Target: HAD domain-containing protein, from Comamonadaceae: MKTESSPVLFLDFDGVTHPDPCDKDQLFQSLPLIEAVLRRYPGVLVILSTTWRTTHPLDELKDLFSSDIAERVLGGTPLLNLYDLAWYPAPISTRSRQREIEAWLHQNRTLNYPWVAIDDRPWWFESECSNLLVTSAITGFTESDADRLEEMILRRCS
Starting binder, a 79-residue minibinder: QPLSEEDRKIFRDLMREGERYLKEAGHVDYSTRSEAYKLMRKRFKKRFKNSGFTDEDIDRFVDTVLENLLRYLYLARQQ

The predicted pose of the binder on its target:
């Protein structure tokens, strides 16, 4: 399929690539399912939205992916300091992930550029965010989520 | 609306406890973050015992506080 643009995928880890909490040997167990979808849509580039960026360098995180997908992982969202205990109402603090995604889009594309995020924590996004695929932290990303992801990608291709 | 003075103090104390734990751990991996989450959730529930927060509310608050704390510590290390 010829496309001029594909959506950007913003990818979380905990509760997505593996259940959260999980045992160490379960870490990243669902990443192959996500990679299978990415192989079917080679125009989709990946930006990491995961908190793992605060504790691990990007090169280490890219090594978690298969080599053909790793080269499509361009970086991570900006890390925003939203630390203000005096103003800790739910709306401001619960949209931190979406704010970082929007900052990336503003810096690297346009704010309206098509995107999909995979995350198990919908409270860090606007209510009923149509760009968000919500996973269950109990299972992580499933085959049913893969079907949904494919639908969301196709809807955002031009 | 902003949190009450009492609630803000509780959040500050919780952040201090989490910060101390993470600094004393040195390297923070998945296990360390999970233990920090458990510690903060336990403390949050104790200090908000009569506040009317559900377990879901507490989980969301702790998750968000830890997320912000990790960003804060990361950005401080960039100095």

Every structure, contact and binding outcome on this page was computed, and none has been measured in the lab.

## Step 1: positions 11 and 60

Valine in place of Phe11, tyrosine in place of Arg60: a worse binder, by prediction. The running best remains the starting design. Phe11, on helix 1, rests against the target's Tyr88, while the smaller Val11 meets Trp87 instead. On helix 3, Arg60 lies on the target's Trp123, and Tyr60 keeps that contact and adds Ile92. Leu70, further along helix 3, loses its packing on the target's Thr51 and Thr54. That lost packing may outweigh what Tyr60 gains, though the two edits cannot be separated.

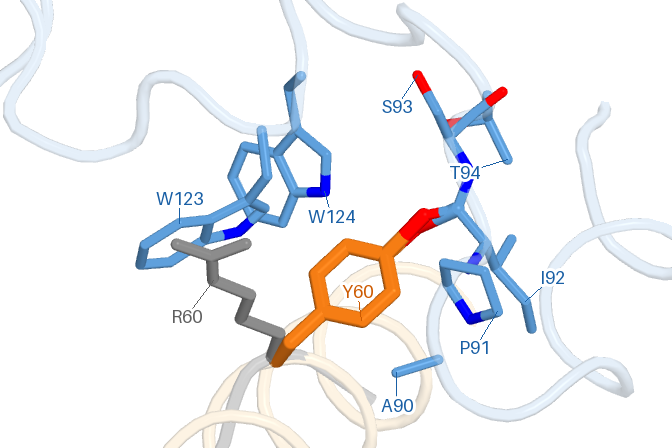
Close-up of tyrosine in place of Arg60, with the old side chain in gray, the new one in orange and target residues including Ile92, Trp123 and Trp124 in blue. In every panel, a dashed line is a polar contact in that particular model; the discussion ignores those that don't recur across predictions.

## Step 2: positions 2 and 64

Annotation for the binder: tyrosine in place of Pro2 and valine in place of Thr64 make it bind the target no differently, as modelled. The running best stays as it was. Position 2, in the loop before helix 1, has no steady contact with the target before or after. Thr64, on helix 3, hydrogen-bonds to the target's Trp124. Val64 gives that up and packs on Trp124 and Ile92. Nonpolar contact with a large aromatic residue probably makes up for the lost hydrogen bond.

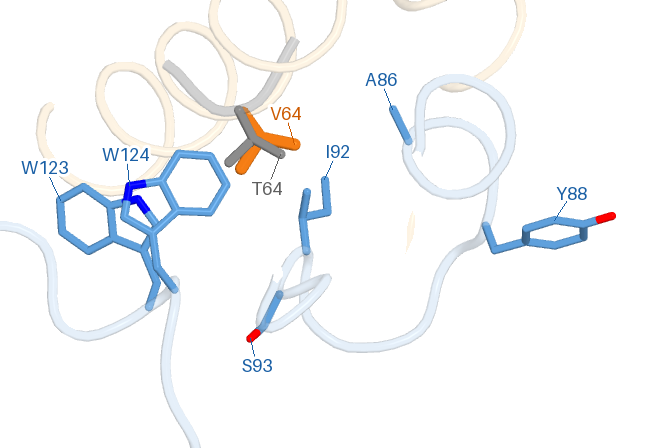
Close-up of valine in place of Thr64, with target residues including Ile92, Trp123 and Trp124.

## Step 3: positions 67 and 68

Isoleucine in place of Glu67 and aspartate in place of Asn68, both within the binding region of the binder, strongly disfavor binding to the target in the prediction. Neither is kept. Glu67, on helix 3, forms a salt bridge with the target's Arg97, a hydrogen bond to Thr51, and packing on Thr51 and Trp124. Its neighbor Asn68 only grazes the target's Leu82 and Tyr83. With both edits in, the model no longer places the binder reliably, so there are no new contacts to read. Isoleucine has no charge to offer Arg97, which is a likely part of the problem, but the share due to Asp68 is unknown.

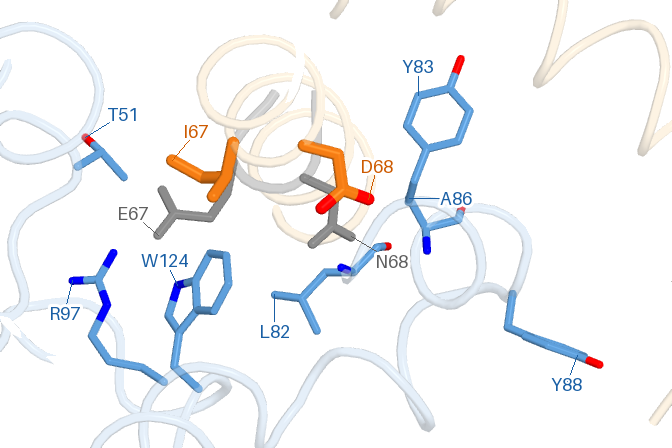
Close-up of isoleucine in place of Glu67 and aspartate in place of Asn68, with target residues including Thr51, Leu82, Tyr83, Arg97 and Trp124.

## Step 4: positions 68 and 70

The short version for methionine in place of Asn68 with histidine in place of Leu70: likely much worse binding. The running best is unchanged. Met68 touches the target as lightly as Asn68 does, now also reaching Ile92. Leu70, on the same helix, packs on the target's Thr51 and Thr54; His70 keeps Thr51 and swaps the other contact for a hydrogen bond to Thr54. Elsewhere, Val28 comes away from the target's Thr55, and Arg77 loses its hydrogen bond to the backbone of Thr54. A polar ring is probably a poor stand-in for leucine's greasy side chain here, but Met68 may contribute.

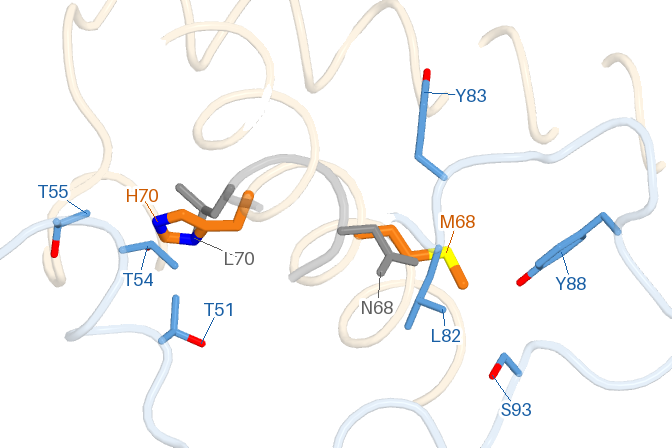
Close-up of histidine in place of Leu70 and methionine in place of Asn68, with target residues including Thr51, Thr54, Leu82 and Tyr83.

## Step 5: positions 64 and 67

Valine in place of Thr64, lysine in place of Glu67: a worse binder, as computed. The running best still stands. Val64 packs on the target's Trp124, as in step 2. Lys67 keeps the packing on Thr51 and Trp124, but its positive charge now sits near the target's Arg97 and Arg121, where Glu67 had paired with Arg97. Like charges repel, which probably explains the loss. Valine at 64 did no visible harm in step 2, so suspicion falls on Lys67. New contacts from Asp63 to Trp123 and Trp124 do not rescue the pair.

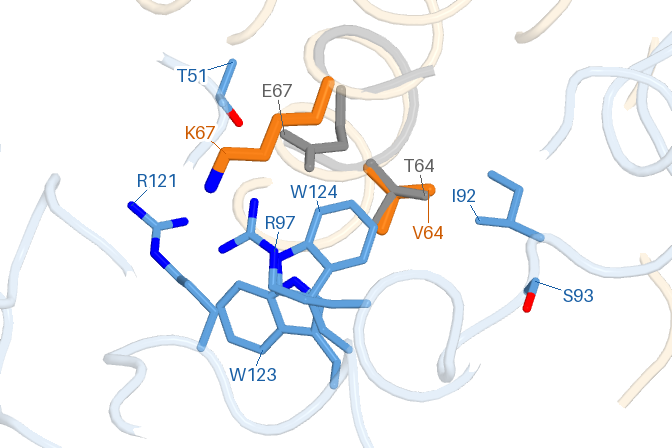
Close-up of lysine in place of Glu67 and valine in place of Thr64, with target residues including Thr51, Arg97, Arg121, Trp123 and Trp124.

## Step 6: positions 64 and 76

Annotation for the binder: aspartate in place of Thr64 and serine in place of Ala76 make it bind the target better, according to the model. Both edits are carried forward in a new running best. Asp64 keeps the hydrogen bond to the target's Trp124 that Thr64 made. Position 76, near the end of helix 3, has no steady target contact with either residue. The only other gain is Phe11 packing on the target's Pro89. These contacts do not really account for the improvement, and the credit cannot be divided between the edits.

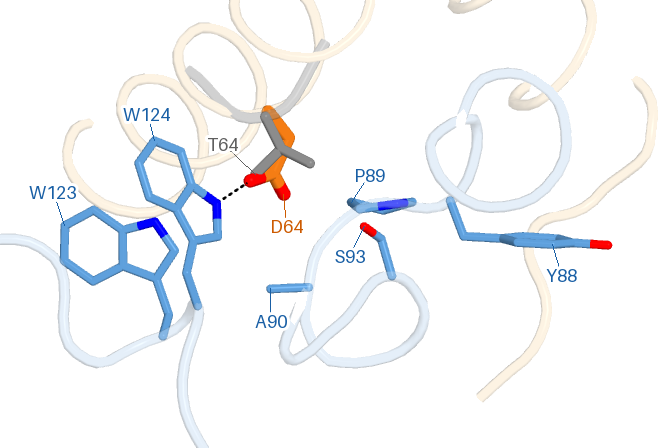
Close-up of aspartate in place of Thr64, with target residues including Pro89, Trp123 and Trp124.

## Step 7: positions 30 and 60

Arginine in place of Tyr30 and glutamine in place of Arg60, within the binding region of the binder, are predicted to disfavor binding to the target by a wide margin. The running best keeps both original residues. Tyr30, on helix 2, packs among the target's Asp14, Cys22, Leu27 and Trp52, and hydrogen-bonds to Asp20 and to the backbone of Cys22. Arg60 packs on Trp123. The edited binder has no dependable modelled position. Arginine lacks the aromatic ring that fills this site, a plausible cause, though Gln60 is not cleared.

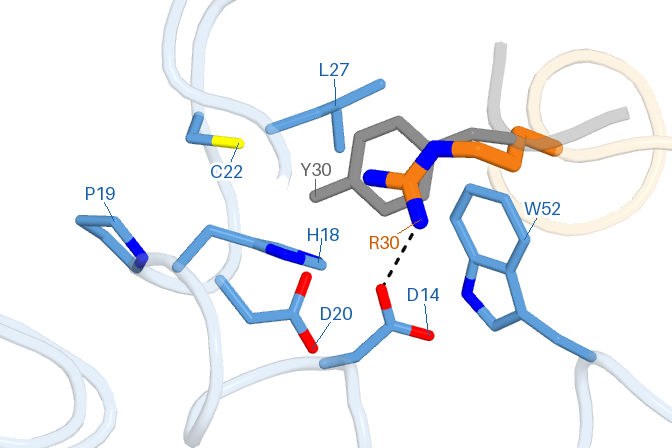
Close-up of arginine in place of Tyr30, with target residues including Asp14, Asp20, Cys22, Leu27 and Trp52.

## Step 8: positions 3 and 28

The short version for alanine in place of Leu3 with leucine in place of Val28: likely no change. The running best is kept. Leu3, in the first loop, packs on the target's Pro89, and Ala3 touches Tyr88 instead. Val28, in the loop before helix 2, packs on Thr55, and so does Leu28. Leu70 loses its contact with Thr51. Leucine and valine are both nonpolar, so an even result at position 28 is unsurprising.

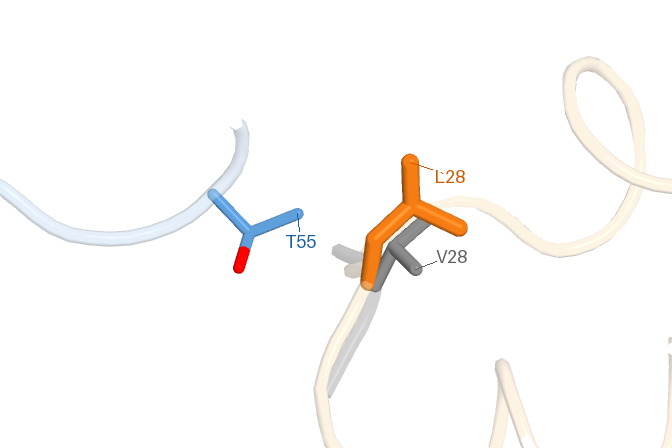
Close-up of leucine in place of Val28, with the target's Thr55.

## Step 9: positions 67 and 72

Leucine in place of Glu67, tryptophan in place of Tyr72: a worse binder, the model suggests. Neither edit is adopted. Leu67 still packs on the target's Trp124 but loses Thr51 and the salt bridge with Arg97. Tyr72, on helix 3, packs on the target's Tyr83, whereas Trp72 only brushes Asn81. Nearby, Arg71 comes off Leu79. An uncharged side chain again leaves Arg97 without a partner, which probably matters, but the lost contact at 72 may count too.

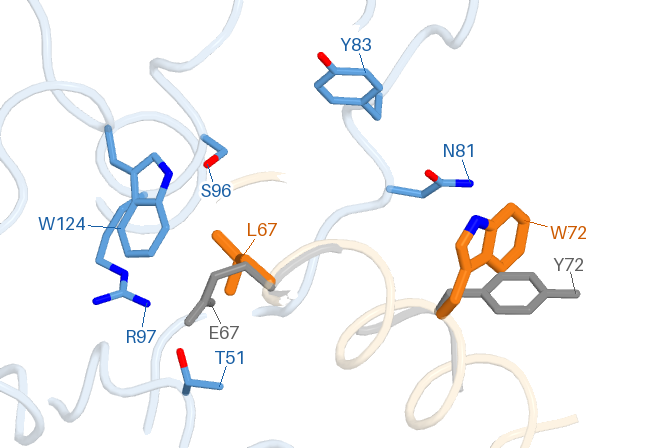
Close-up of leucine in place of Glu67 and tryptophan in place of Tyr72, with target residues including Thr51, Asn81, Tyr83, Arg97 and Trp124.

## Step 10: positions 71 and 75

Annotation for the binder: tyrosine in place of Arg71 and arginine in place of Leu75 make it bind the target far worse, in the prediction. The running best is untouched. Arg71, on helix 3, pairs with the target's Glu100 and packs on Leu79, despite sitting near the positive Arg53 and Arg97. Tyr71 keeps only Leu79. Leu75 packs on the target's Asn81, while Arg75 finds no steady contact. Leu70 also loses Thr51 and Thr54. The missing charge pair with Glu100 is a likely factor, but the edits came together.

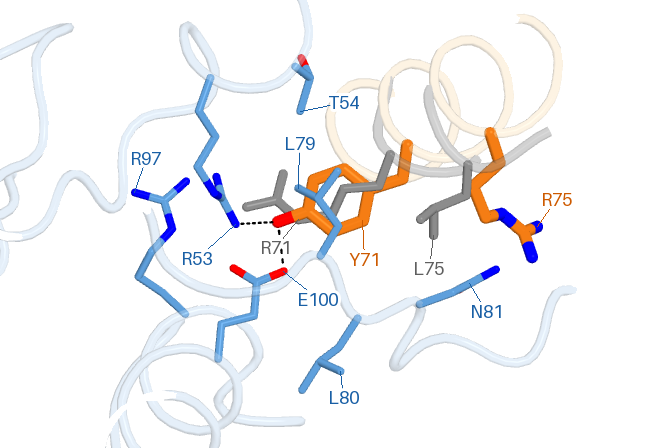
Close-up of tyrosine in place of Arg71 and arginine in place of Leu75, with target residues including Arg53, Leu79, Asn81, Arg97 and Glu100.

## Step 11: positions 63 and 68

Valine in place of Asp63 and alanine in place of Asn68, within the binding region of the binder, are expected to favor binding to the target. Both join the running best. Asp63, on helix 3, has a salt bridge with the target's Arg121 and packs on Arg121 and Trp124. Val63 gives up the charge pair but packs on Arg121, Trp123 and Trp124. Ala68 packs on Leu82, which Asn68 only skimmed. On helix 1, Arg12 gains Trp87, Met15 gains Ala86 and Glu19 gains a hydrogen bond to Tyr83, while Phe11 leaves Pro89. Small nonpolar side chains probably suit this largely nonpolar patch, though neither edit was tested alone.

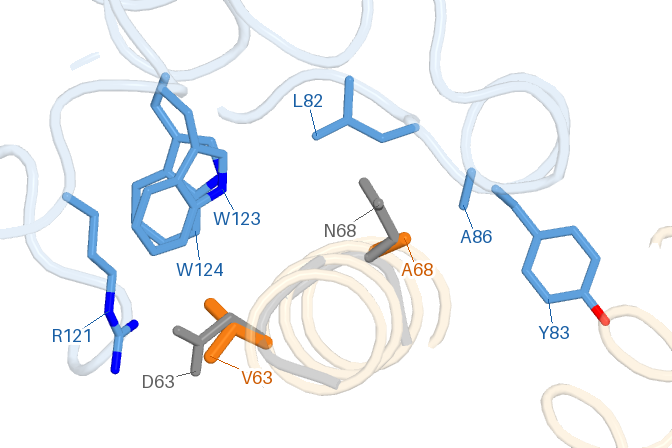
Close-up of valine in place of Asp63 and alanine in place of Asn68, with target residues including Leu82, Arg121, Trp123 and Trp124.

## Step 12: positions 67 and 72

The short version for threonine in place of Glu67 with asparagine in place of Tyr72: likely worse binding. The running best stays put. In it, Glu67 pairs with both Arg97 and Arg121 of the target. Thr67 retains only the packing on Trp124. Asn72 still packs on Tyr83, as Tyr72 does. On helix 1, Arg12 loses Trp87 and Glu19 loses its hydrogen bond to Tyr83. The lost negative charge is the likeliest reason, with some doubt left for Asn72.

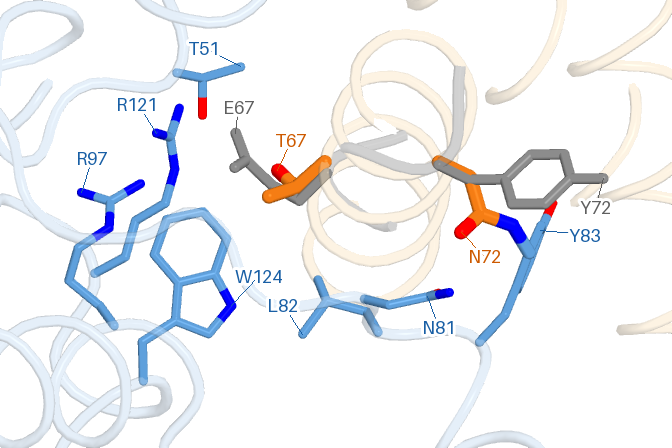
Close-up of threonine in place of Glu67 and asparagine in place of Tyr72, with target residues including Thr51, Tyr83, Arg97, Arg121 and Trp124.

## Step 13: positions 28 and 30

Serine in place of Val28, phenylalanine in place of Tyr30: a far worse binder, as predicted. Neither is kept. Ser28 trades packing on the target's Thr55 for a hydrogen bond from its own backbone to His56. Phe30 still packs on Trp52 but otherwise moves to a different set of target residues: Phe28, His56, Glu60, Leu61 and Leu64. Phenylalanine is tyrosine without the hydroxyl, so it cannot make the side-chain hydrogen bonds to Asp20 and the backbone of Cys22. That probably helps explain the move, though Ser28 may share in it.

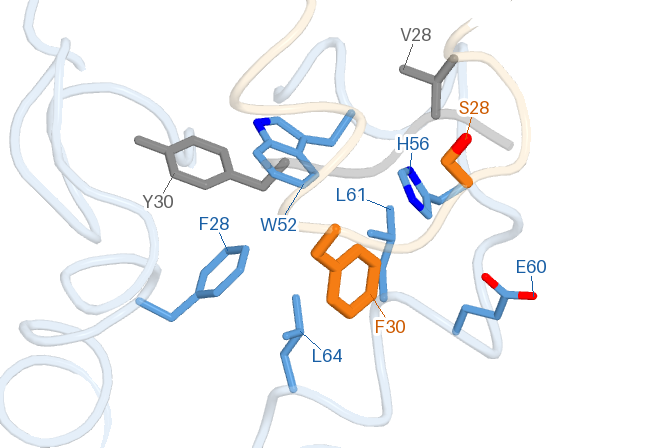
Close-up of phenylalanine in place of Tyr30 and serine in place of Val28, the old binder laid onto the new pose, with target residues including Phe28, Trp52, His56 and Leu61.

## Step 14: positions 30 and 72

Annotation for the binder: glycine in place of Tyr30 and tryptophan in place of Tyr72 make it bind the target far worse, by the model's estimate. The running best holds. Gly30 has no side chain and merely grazes the target's Trp52 and His56. Trp72 packs on Tyr83, as Tyr72 does. Arg33, on helix 2, gains a salt bridge with the target's Asp20, which does not make up for the loss. The emptied site at position 30 is the probable cause.

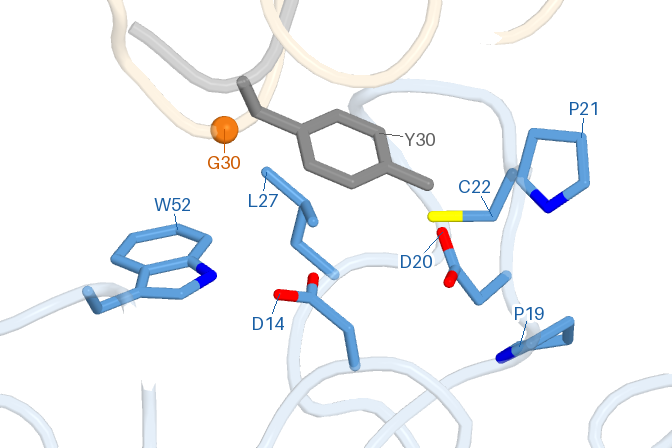
Close-up of glycine in place of Tyr30, with target residues including Asp14, Asp20, Cys22, Leu27 and Trp52.

## Step 15: positions 10 and 71

Leucine in place of Ile10 and tyrosine in place of Arg71, the latter within the binding region of the binder, are predicted to disfavor binding to the target. The running best keeps Ile10 and Arg71. Position 10, on helix 1, has no steady target contact either way. Tyr71 hydrogen-bonds to the target's Arg53 and Glu100 and packs on Thr54, Leu79, Tyr83 and Glu100. Even so, the result is worse, perhaps because a neutral tyrosine cannot replace the salt bridge with Glu100.

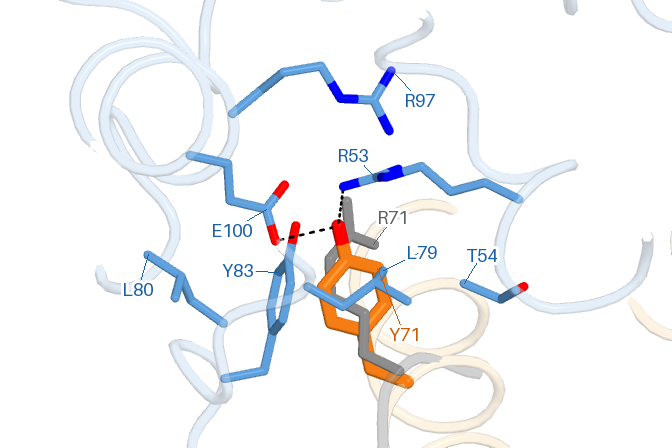
Close-up of tyrosine in place of Arg71, with target residues including Arg53, Thr54, Leu79, Tyr83 and Glu100.

## Step 16: positions 1 and 31

The short version for methionine in place of Gln1 with phenylalanine in place of Ser31: likely no change. The running best carries on as it is. Position 1 touches nothing steadily. Ser31, on helix 2, has no steady contact either, while Phe31 packs on the target's Asp23, Lys24 and Leu27. In exchange, helix 1 loses Arg12 on Trp87, Met15 on Ala86 and the hydrogen bond from Glu19 to Tyr83. The gains and losses may simply cancel.

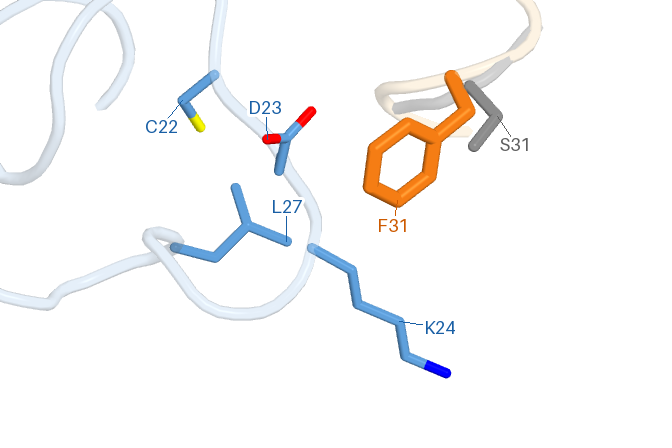
Close-up of phenylalanine in place of Ser31, with the target's Cys22, Asp23, Lys24 and Leu27.

## Step 17: positions 67 and 75

Glutamine in place of Glu67, phenylalanine in place of Leu75: a worse binder, on the computed evidence. The running best does not change. Gln67 hydrogen-bonds to the target's Asp14 and Thr51 and packs on Thr51, Arg121 and Trp124, but it cannot form salt bridges with Arg97 and Arg121. Phe75 adds Leu79 and Leu80 to the Asn81 contact. The whole binder shifts, and helix 1 loses several contacts. Glutamine is close to glutamate in size, so the missing charge is a reasonable suspect, with Phe75 not ruled out.

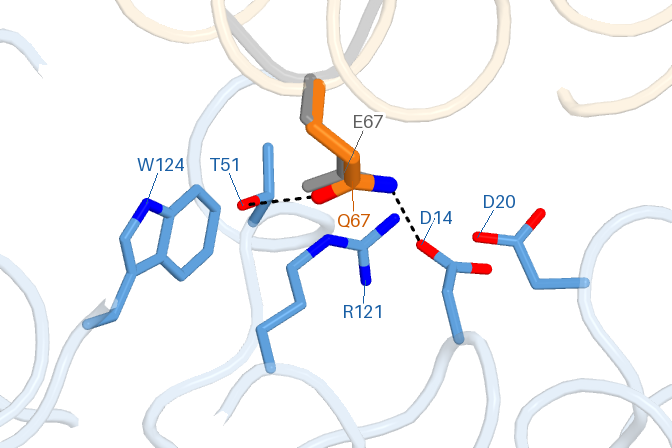
Close-up of glutamine in place of Glu67, the old binder laid onto the new pose, with the target's Asp14, Asp20, Thr51, Arg121 and Trp124.

## Where the design ends up

The overall best is the design from step 11, which carries valine at 63, aspartate at 64, alanine at 68 and serine at 76. It is predicted to bind better than the start.

Final binder: QPLSEEDRKIFRDLMREGERYLKEAGHVDYSTRSEAYKLMRKRFKKRFKNSGFTDEDIDRFVVDVLEALLRYLYLSRQQ

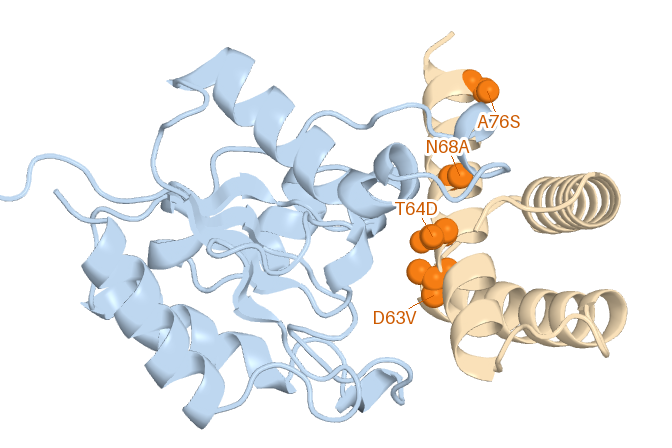
The whole final complex, with the target in pale blue, the binder in pale orange and the side chains that differ from the start as orange spheres.

## What this target wants from a binder

The predictions favor a helix 3 that puts a negative charge at position 67, facing the target's Arg97 and Arg121. Isoleucine, lysine, leucine, threonine and glutamine all did worse there, each alongside another edit. Position 71 wants a positive charge for Glu100: tyrosine lost out twice, once beside an edit that touches nothing.

On helix 2, position 30 wants tyrosine, with both its ring and its hydroxyl. Arginine, phenylalanine and glycine all came out far worse, again always in pairs.

Near Trp123, Trp124 and Leu82, small nonpolar residues at 63 and 68 are favored as a pair. Position 64 accepts valine, and aspartate there belongs to an improved pair. Leucine looks sensible at 70, though histidine was tried only once and in company.

Positions 2, 3, 28 and 31 tolerated the changes in steps 2, 8 and 16, so they look like weaker levers. The thing to avoid is trading away the charges at 67 and 71, or the tyrosine at 30, for extra packing or a new hydrogen bond.